The target is the Fe-S metabolism protein SufE from Aliidiomarina.

Target sequence: MTWPTADEIQTSLQQANGWEARYRLLLQWARHLTAEDLAERSNDNYVDGCEAAVWLDYTVKSDATLYFQADSESRLIRGLLVVLFAPLQNQTPATIANFDFNAWLTTCQLTHQLTPSRTNGLYQITLRAQALSRSLQP

Starting minibinder sequence: MSNFSKESKELLKEAKKEYKEFMKEIEEQKKILAKLMKKYGPDEKLLKKADFKLQGIQDKAVEIKIKLDDAEDDEAVEKYAEELLKFLKKAQ

Computed backbone of the complex, before any changes:
């Protein structure tokens, strides 16, 4: 698996000094995604209301945890999706449904680099992932 | 290593200066936009479009700046410094 762990993301972003360093990390993470990590750019996967086109898909693994696939036309947004989904990868639907987006974003120290509309767009993607996870719970 | 030609060093200095000034302007615009969104609501259609455009402009400028910072020879410095300056002038 090529998706960075939440701990790797948190540590790297907290150690980064300044805007360019954090931006560089996002672009690096976006570049390292493999085909298995990328969502097909289909109408069914399309997430409406985001600033750039975003696609979201998922796989239910044999142990009943989820693995998300994501993509975007923007390399930077793709990197932000890597950050967003790192704590959700390989988690149960219940854990994903109870995920705290605002706490995670604060932990990553990204809030001051994002405009209100970008932050809301990422939140909507999180809500869609959480709604999906709730629908998968018995 | 700063083994760049005199011409490349001058171009690099200009691009870095213009970038710094541009980023200051971006920060001021973000403050104005945040204030307007607080007053008129974050879902106001024109403010939302302006927000996305501003964020996109900032992202592109930073992306080119990173390429310039990574330049290892005169050719790369000239390419990315000129790209950055052209973008900054157009995006104002």
């Amino acid at each position: 698996m090529t998706w960075p762990t939440a701990d790797e993301i948190q540590t790297s972003l907290q150690q980064a000094n300044g805007w360019e360093a954090r931006y560089r990390l996002l672009l690096q993470w976006a570049r390292h995604l493999t085909a298995e990590d990328l969502a097909e750019r289909s109408n069914d996967n399309y997430v409406d209301g985001c600033e750039a086109a975003v696609w979201l898909d998922y796989t239910v693994k044999s142990d009943a945890t989820l693995y998300f696939q994501a993509d975007s036309e923007s390399r930077l947004i793709r990197g932000l999706l890597v950050v967003l989904f790192a704590p959700l990868q390989n988690q149960t639907p219940a854990t994903i449904a109870n995920f705290d987006f605002n706490a995670w974003l604060t932990t990553c120290q990204l809030t001051h680099q994002l405009t209100p509309s970008r932050t809301n767009g990422l939140y909507q993607i999180t809500l869609r992932a959480q709604a999906l996870s709730r629908s998968l719970q018995p | 290593m700063s083994n760049f030609s005199k011409e490349s060093k001058e171009l690099l200095k200009e691009a870095k200066k213009e970038y710094k000034e541009f980023m200051k302007e971006i920060e001021e615009q973000k403050k104005i936009l945040a204030k307007l969104m607080k007053k008129y609501g974050p879902d106001e259609k024109l403010l939302k479009k302006a927000d996305f455009k501003l964020q996109g402009i900032q992202d592109k400028a930073v992306e080119i700046k990173i390429k310039l910072d990574d330049a290892e020879d005169d050719e790369a410095v000239e390419k990315y410094a000129e790209e950055l300056l052209k973008f900054l002038k157009k995006a104002q």

Every structure and every change in binding described here is a computed prediction, not a measurement.

## Variant 1: M37→H

M37→H, in the binder's first helix, improves predicted target engagement over the starting design. Methionine rests against target P116, and histidine keeps that contact while adding a hydrogen bond to target S117. A ring that can both pack and bond plausibly suits this proline and serine pair. This variant becomes the current lead.

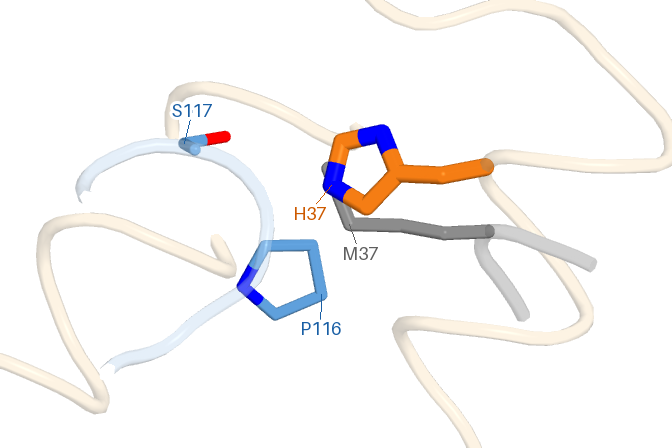
M37→H beside target P116 and S117, with the old side chain gray, the new one orange and target residues blue. Here and below, any dashes link polar atoms that lie close in one sampled model; some don't hold up in repeat predictions, and the text doesn't count them.

## Variant 2: K30→F + F52→T

There is reason to expect that K30→F + F52→T weakens binding. Phenylalanine at 30 lies against target Q113 and T115 but cannot make lysine's hydrogen bond to the target's H112 backbone. In the second helix, threonine only grazes target S117, where F52 covered both that residue and target E51. Either loss could matter, and the lead stays.

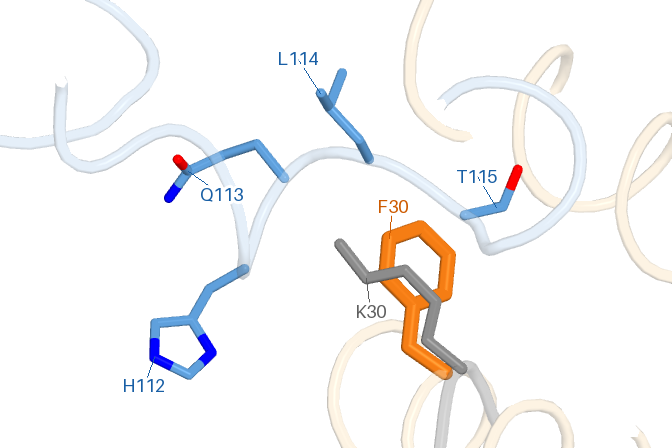
K30→F with target H112, Q113, L114 and T115.

## Variant 3: Y19→L + I66→A

Y19→L + I66→A is predicted to be very harmful to binding. Leucine meets target W19 but lacks the hydroxyl that bonded to target E20. Alanine gives up isoleucine's packing against target E20, Y23 and R24, and merely brushes target L27. A polar link and a hydrophobic contact go together, so their costs cannot be separated. Neither mutation is kept.

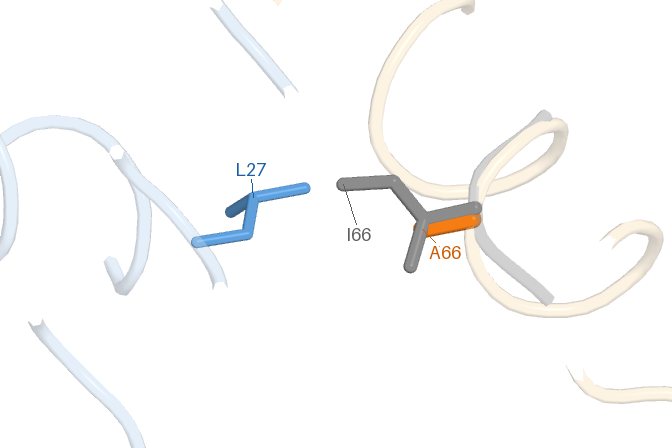
I66→A near target L27, with the old binder laid onto the new pose.

## Variant 4: V62→H

The call for V62→H is that predicted binding is sharply down. Valine nestles among target W19, E20 and Y23, whereas the histidine variant cannot be placed reliably on the target. The likely reading is that this spot cannot accommodate a larger, polar ring. The lead is unchanged.

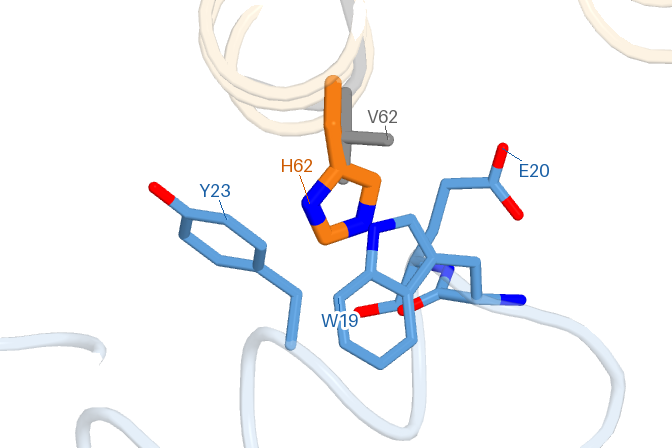
V62→H among target W19, E20 and Y23, with the variant laid onto the earlier design's pose.

## Variant 5: Q55→E + Q58→Y

As modelled, Q55→E + Q58→Y likely diminishes binding a great deal. Glutamate gains a salt bridge to target R118 but loses glutamine's hydrogen bond to the target's T115 backbone. Tyrosine leans on target Y23, abandoning target W19 and a bond to the target's Q113 backbone. Glutamine's amide may suit this exposed backbone because it can both donate and accept hydrogen bonds. Both glutamines stay.

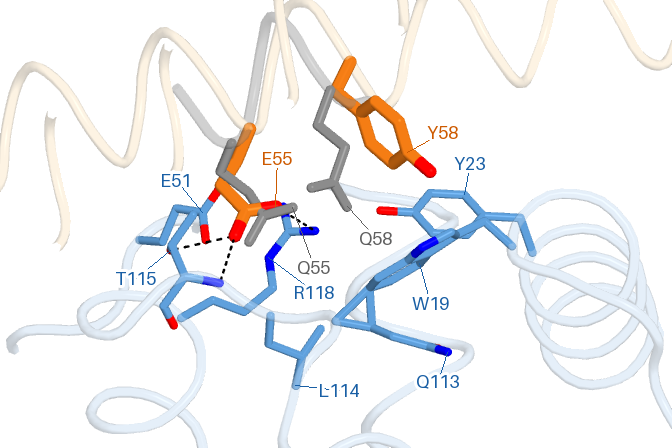
Q55→E + Q58→Y with target W19, Y23, Q113, T115 and R118.

## Variant 6: L54→N

Carrying L54→N, the binder is predicted to bind less well than the current lead. Neither residue touches the target consistently, yet binder K30, D51 and Q58 lose hydrogen bonds to target H112, T115 and Q113, respectively. Direct contacts don't explain this, though leucine may help position its neighbors. L54 is retained.

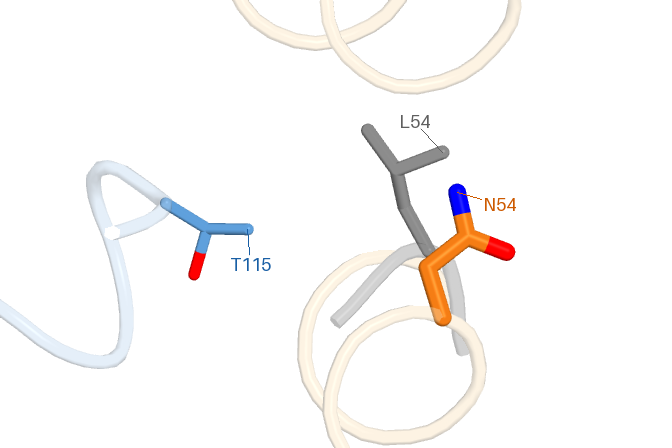
L54→N near target T115.

## Variant 7: K48→L + V62→T

The computed effect of K48→L + V62→T is improved target engagement. Position 48 only skims target S117 before and after. Threonine, close to valine in shape, keeps the packing against target W19, E20 and Y23 and adds a hydrogen bond to that tryptophan. This makes it the more plausible contributor, though it is not tested alone. Both mutations enter the lead.

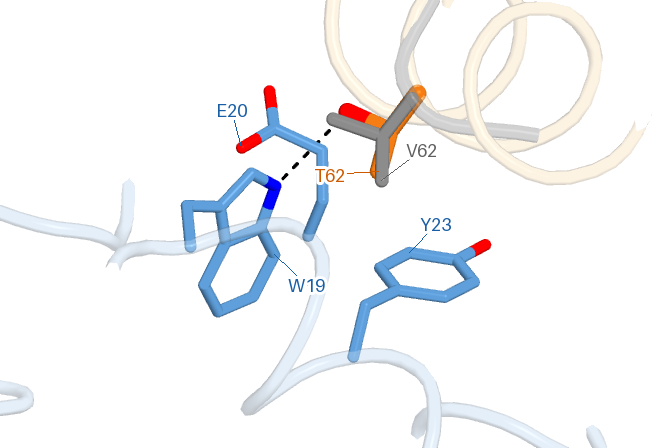
V62→T among target W19, E20 and Y23.

## Variant 8: E10→K + F52→Y

E10→K + F52→Y is expected to make binding neither stronger nor weaker. Position 10 has no lasting contact with the target, whichever charge it carries. Tyrosine at 52 stays against target E51 while losing target S117, suggesting that another aromatic ring can serve about as well. The current lead stands.

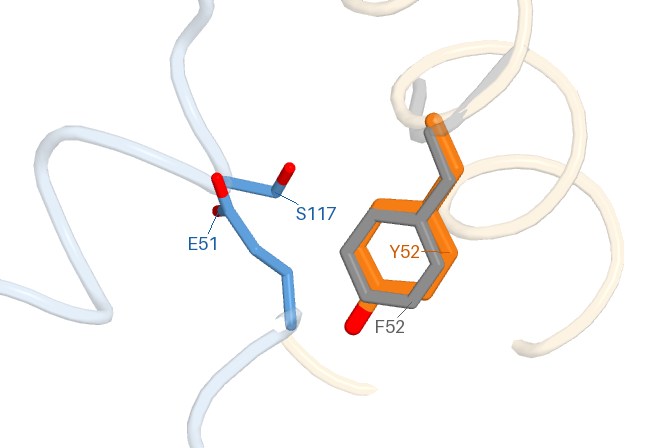
F52→Y with target E51 and S117.

## Variant 9: L48→N + T62→L

For predicted binding, L48→N + T62→L is severely harmful. No dependable bound arrangement emerges, so the new contacts are unknown. L48 was only at the fringe of target S117, while T62 sat among target W19, E20 and Y23. Leucine is bulkier and has no hydroxyl, and crowding at 62 would also fit the histidine result. Both mutations are dropped.

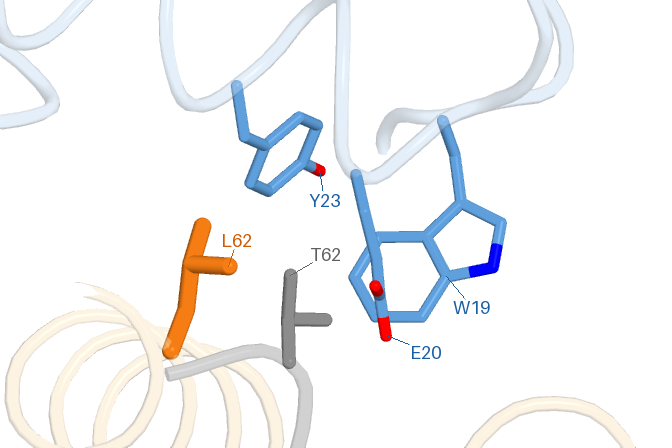
T62→L with target W19, E20 and Y23.

## Variant 10: E28→K + F52→Y + K65→L

With E28→K + F52→Y + K65→L, predicted binding is down. Position 28 stays out of contact, tyrosine at 52 now keeps target S117 instead of E51, and leucine at 65 presses on target E20, which lysine hardly reached. Meanwhile binder Y19 loses its hold on that glutamate. Since F52→Y was tolerated earlier, the disturbance around target E20 is a reasonable suspect. The lead holds.

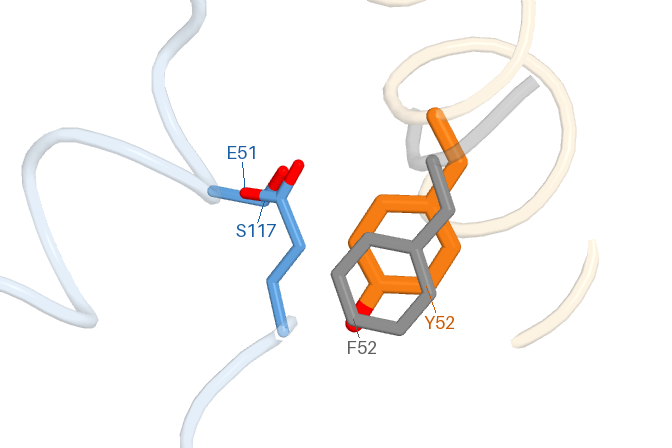
F52→Y beside target E51 and S117.

## Variant 11: K30→Q + D51→A

The prediction is that K30→Q + D51→A greatly diminishes binding, and the variant has no trustworthy placement. In the lead, K30 hydrogen bonds to the target backbone at H112 and Q113, while D51 bonds to target T115 and S117. Glutamine is shorter than lysine and uncharged, and alanine's side chain cannot hydrogen bond, so the pair probably dismantles much of this polar network. Neither is kept.

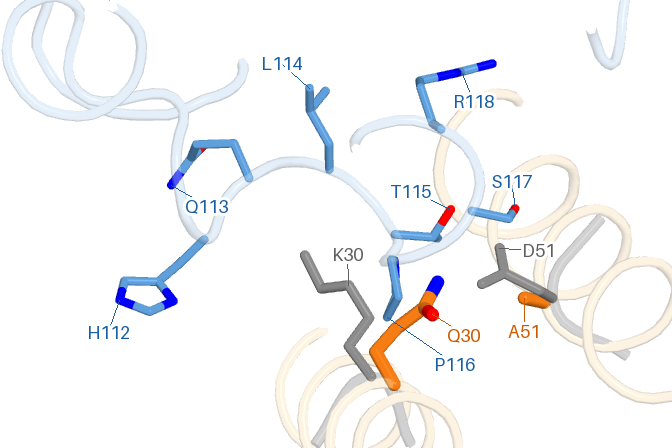
K30→Q + D51→A along target H112 to R118, with the variant laid onto the earlier design's pose.

## Variant 12: K20→D + A34→V + H37→F

Carrying K20→D + A34→V + H37→F, the binder improves on the lead in predicted binding. Position 20 makes no regular target contact. Valine at 34 reaches target P116, which alanine scarcely touched, and phenylalanine at 37 lies against the same proline. H37 no longer bonds to target S117 in the lead, so replacing it sacrifices little. A more hydrophobic cradle for the proline may explain the gain. All three mutations carry forward.

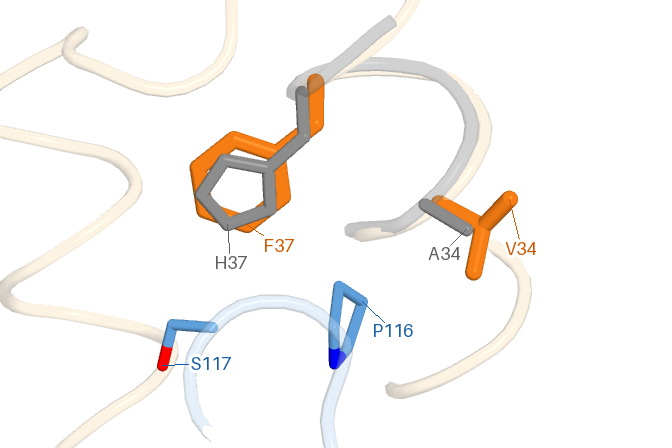
H37→F + A34→V with target P116 and S117.

## Variant 13: K30→L + L54→Y + I66→Q

K30→L + L54→Y + I66→Q greatly reduces modelled target engagement, and the binder sits differently. Position 30 loses its bonds to the target's H112 and Q113 backbone and ends up loosely near target Y23 and R75. Position 54 leaves target T115, which it touches in the current lead, and position 66 leaves target Y23 and R24. With the whole pose shifted, no single mutation can be blamed. The lead stays.

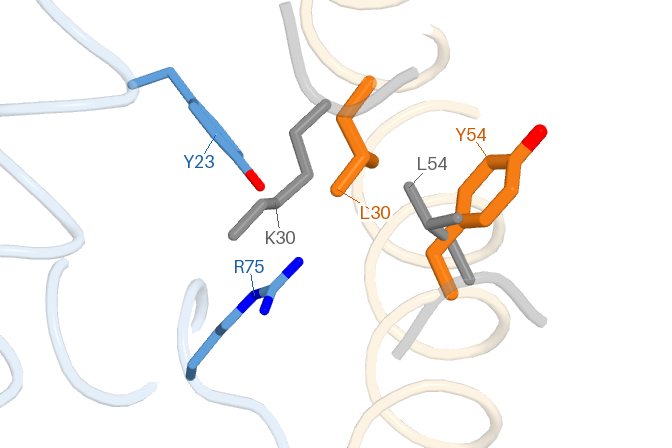
K30→L + L54→Y with target Y23 and R75, the old binder laid onto the new pose.

## Variant 14: L33→I + K65→A + D69→G

There is reason to expect much weaker binding from L33→I + K65→A + D69→G. Isoleucine, which branches closer to the backbone, loses leucine's contact with target P116. K65 and D69 only brushed target E20 and R24, but glycine may loosen the second helix. Elsewhere, binder Y19 lets go of target E20, and binder K30 loses its bond to target H112. All three mutations are discarded.

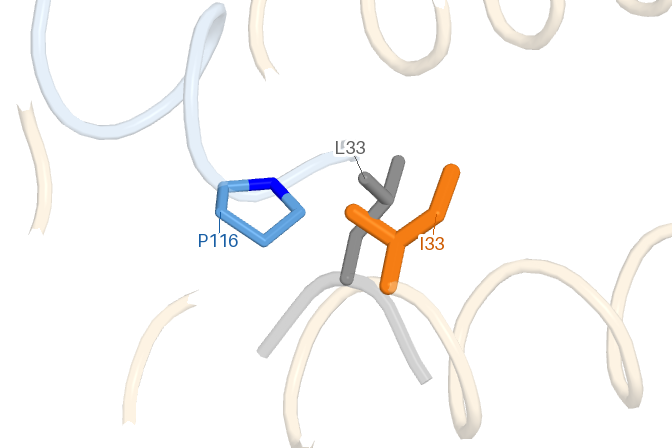
L33→I near target P116.

## Variant 15: D59→G

D59→G is predicted to do major harm to binding. Aspartate forms a salt bridge with target R118, and with glycine the binder finds no convincing position on the target. The mutation removes the charge and also puts a flexible residue in mid-helix, and both effects may contribute. D59 remains.

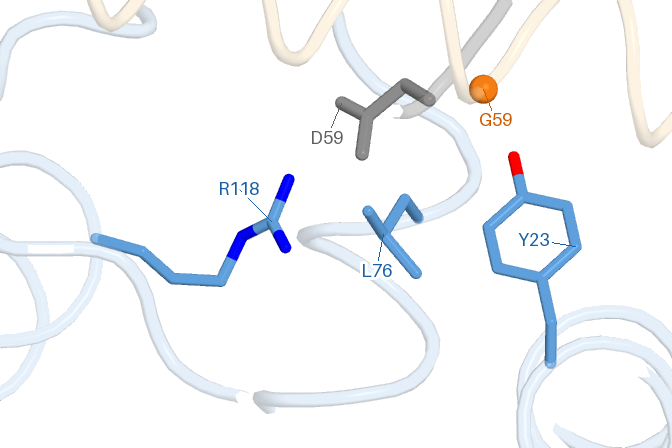
D59→G with target Y23, L76 and R118.

## Variant 16: P42→M + Q58→N

The call for P42→M + Q58→N is that computed binding is down. Methionine in the binder's loop reaches target P116 and N120, where proline had no stable contact. Asparagine at 58 loses the hydrogen bond to the target's Q113 backbone, and binder Y19 separates from target E20. The added packing apparently does not compensate, and the lead is unchanged.

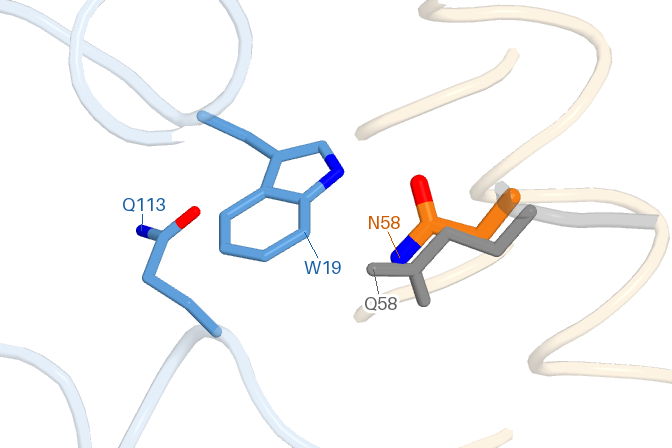
Q58→N with target W19 and Q113.

## Variant 17: Y19→F + L33→H + D69→R

Going by the prediction, Y19→F + L33→H + D69→R likely diminishes binding substantially. Phenylalanine, lacking tyrosine's hydroxyl, loses target E20, and histidine loses leucine's packing against target P116. Arginine at 69 gains a salt bridge with target E20 but sits near target R24, where like charges may offset the benefit. None of these is adopted.

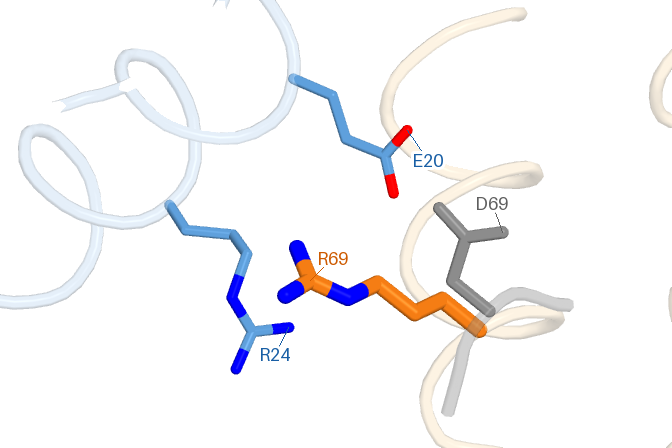
D69→R with target E20 and R24.

## Variant 18: Q58→N

Carrying Q58→N alone, the binder is impaired in predicted binding. Asparagine has the same amide on a shorter arm and seems unable to reach far enough to bond with the target's Q113 backbone. Binder Y19 again loses target E20. This mutation is therefore enough to cause a decline without P42→M, and the lead keeps Q58.

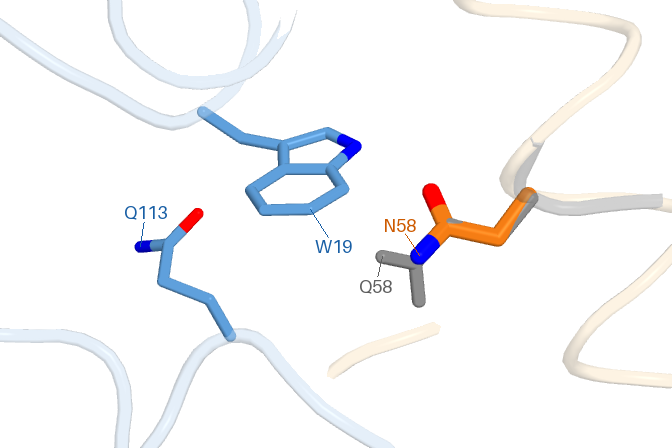
Q58→N beside target W19 and Q113.

## The final design

The best design overall is variant 12, which is predicted to bind far better than the start and has a confidently modelled interface. Relative to the start, it carries K20→D + A34→V + M37→F + K48→L + V62→T.

Final sequence: MSNFSKESKELLKEAKKEYDEFMKEIEEQKKILVKLFKKYGPDEKLLLKADFKLQGIQDKATEIKIKLDDAEDDEAVEKYAEELLKFLKKAQ

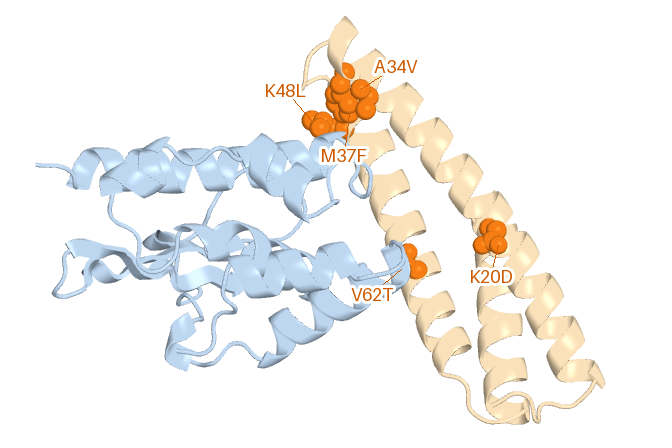
The final complex, with the target pale blue, the binder pale orange and side chains that differ from the start as orange spheres.

## What this target wants

Along the target's H112 to R118 stretch, the predictions favor polar side chains with enough reach. Binder K30 and Q58 bond to exposed backbone, binder D51 and Q55 bond to target T115 and S117, and binder D59 pairs with target R118. Hydrophobic residues complete this patch, with binder L33, V34 and F37 around target P116 and binder L54 against target T115. Nearby, an aromatic ring appears to suit binder position 52.

At the target helix bearing W19, E20, Y23 and R24, the predictions favor a small, branched residue at binder position 62, where threonine also offers a hydrogen bond. Around it, binder Y19 supplies a hydroxyl for target E20, binder I66 supplies hydrophobic bulk, and binder D70 pairs with target R24.

The clearest things to avoid, each predicted to weaken binding on its own, are histidine at binder position 62, glycine at 59, and asparagine at 54 or 58. The combined variants also argue against giving up the hydrogen bonds of binder Y19, K30, D51 and Q55 or the packing of binder L33 and I66, even when a new salt bridge comes in exchange.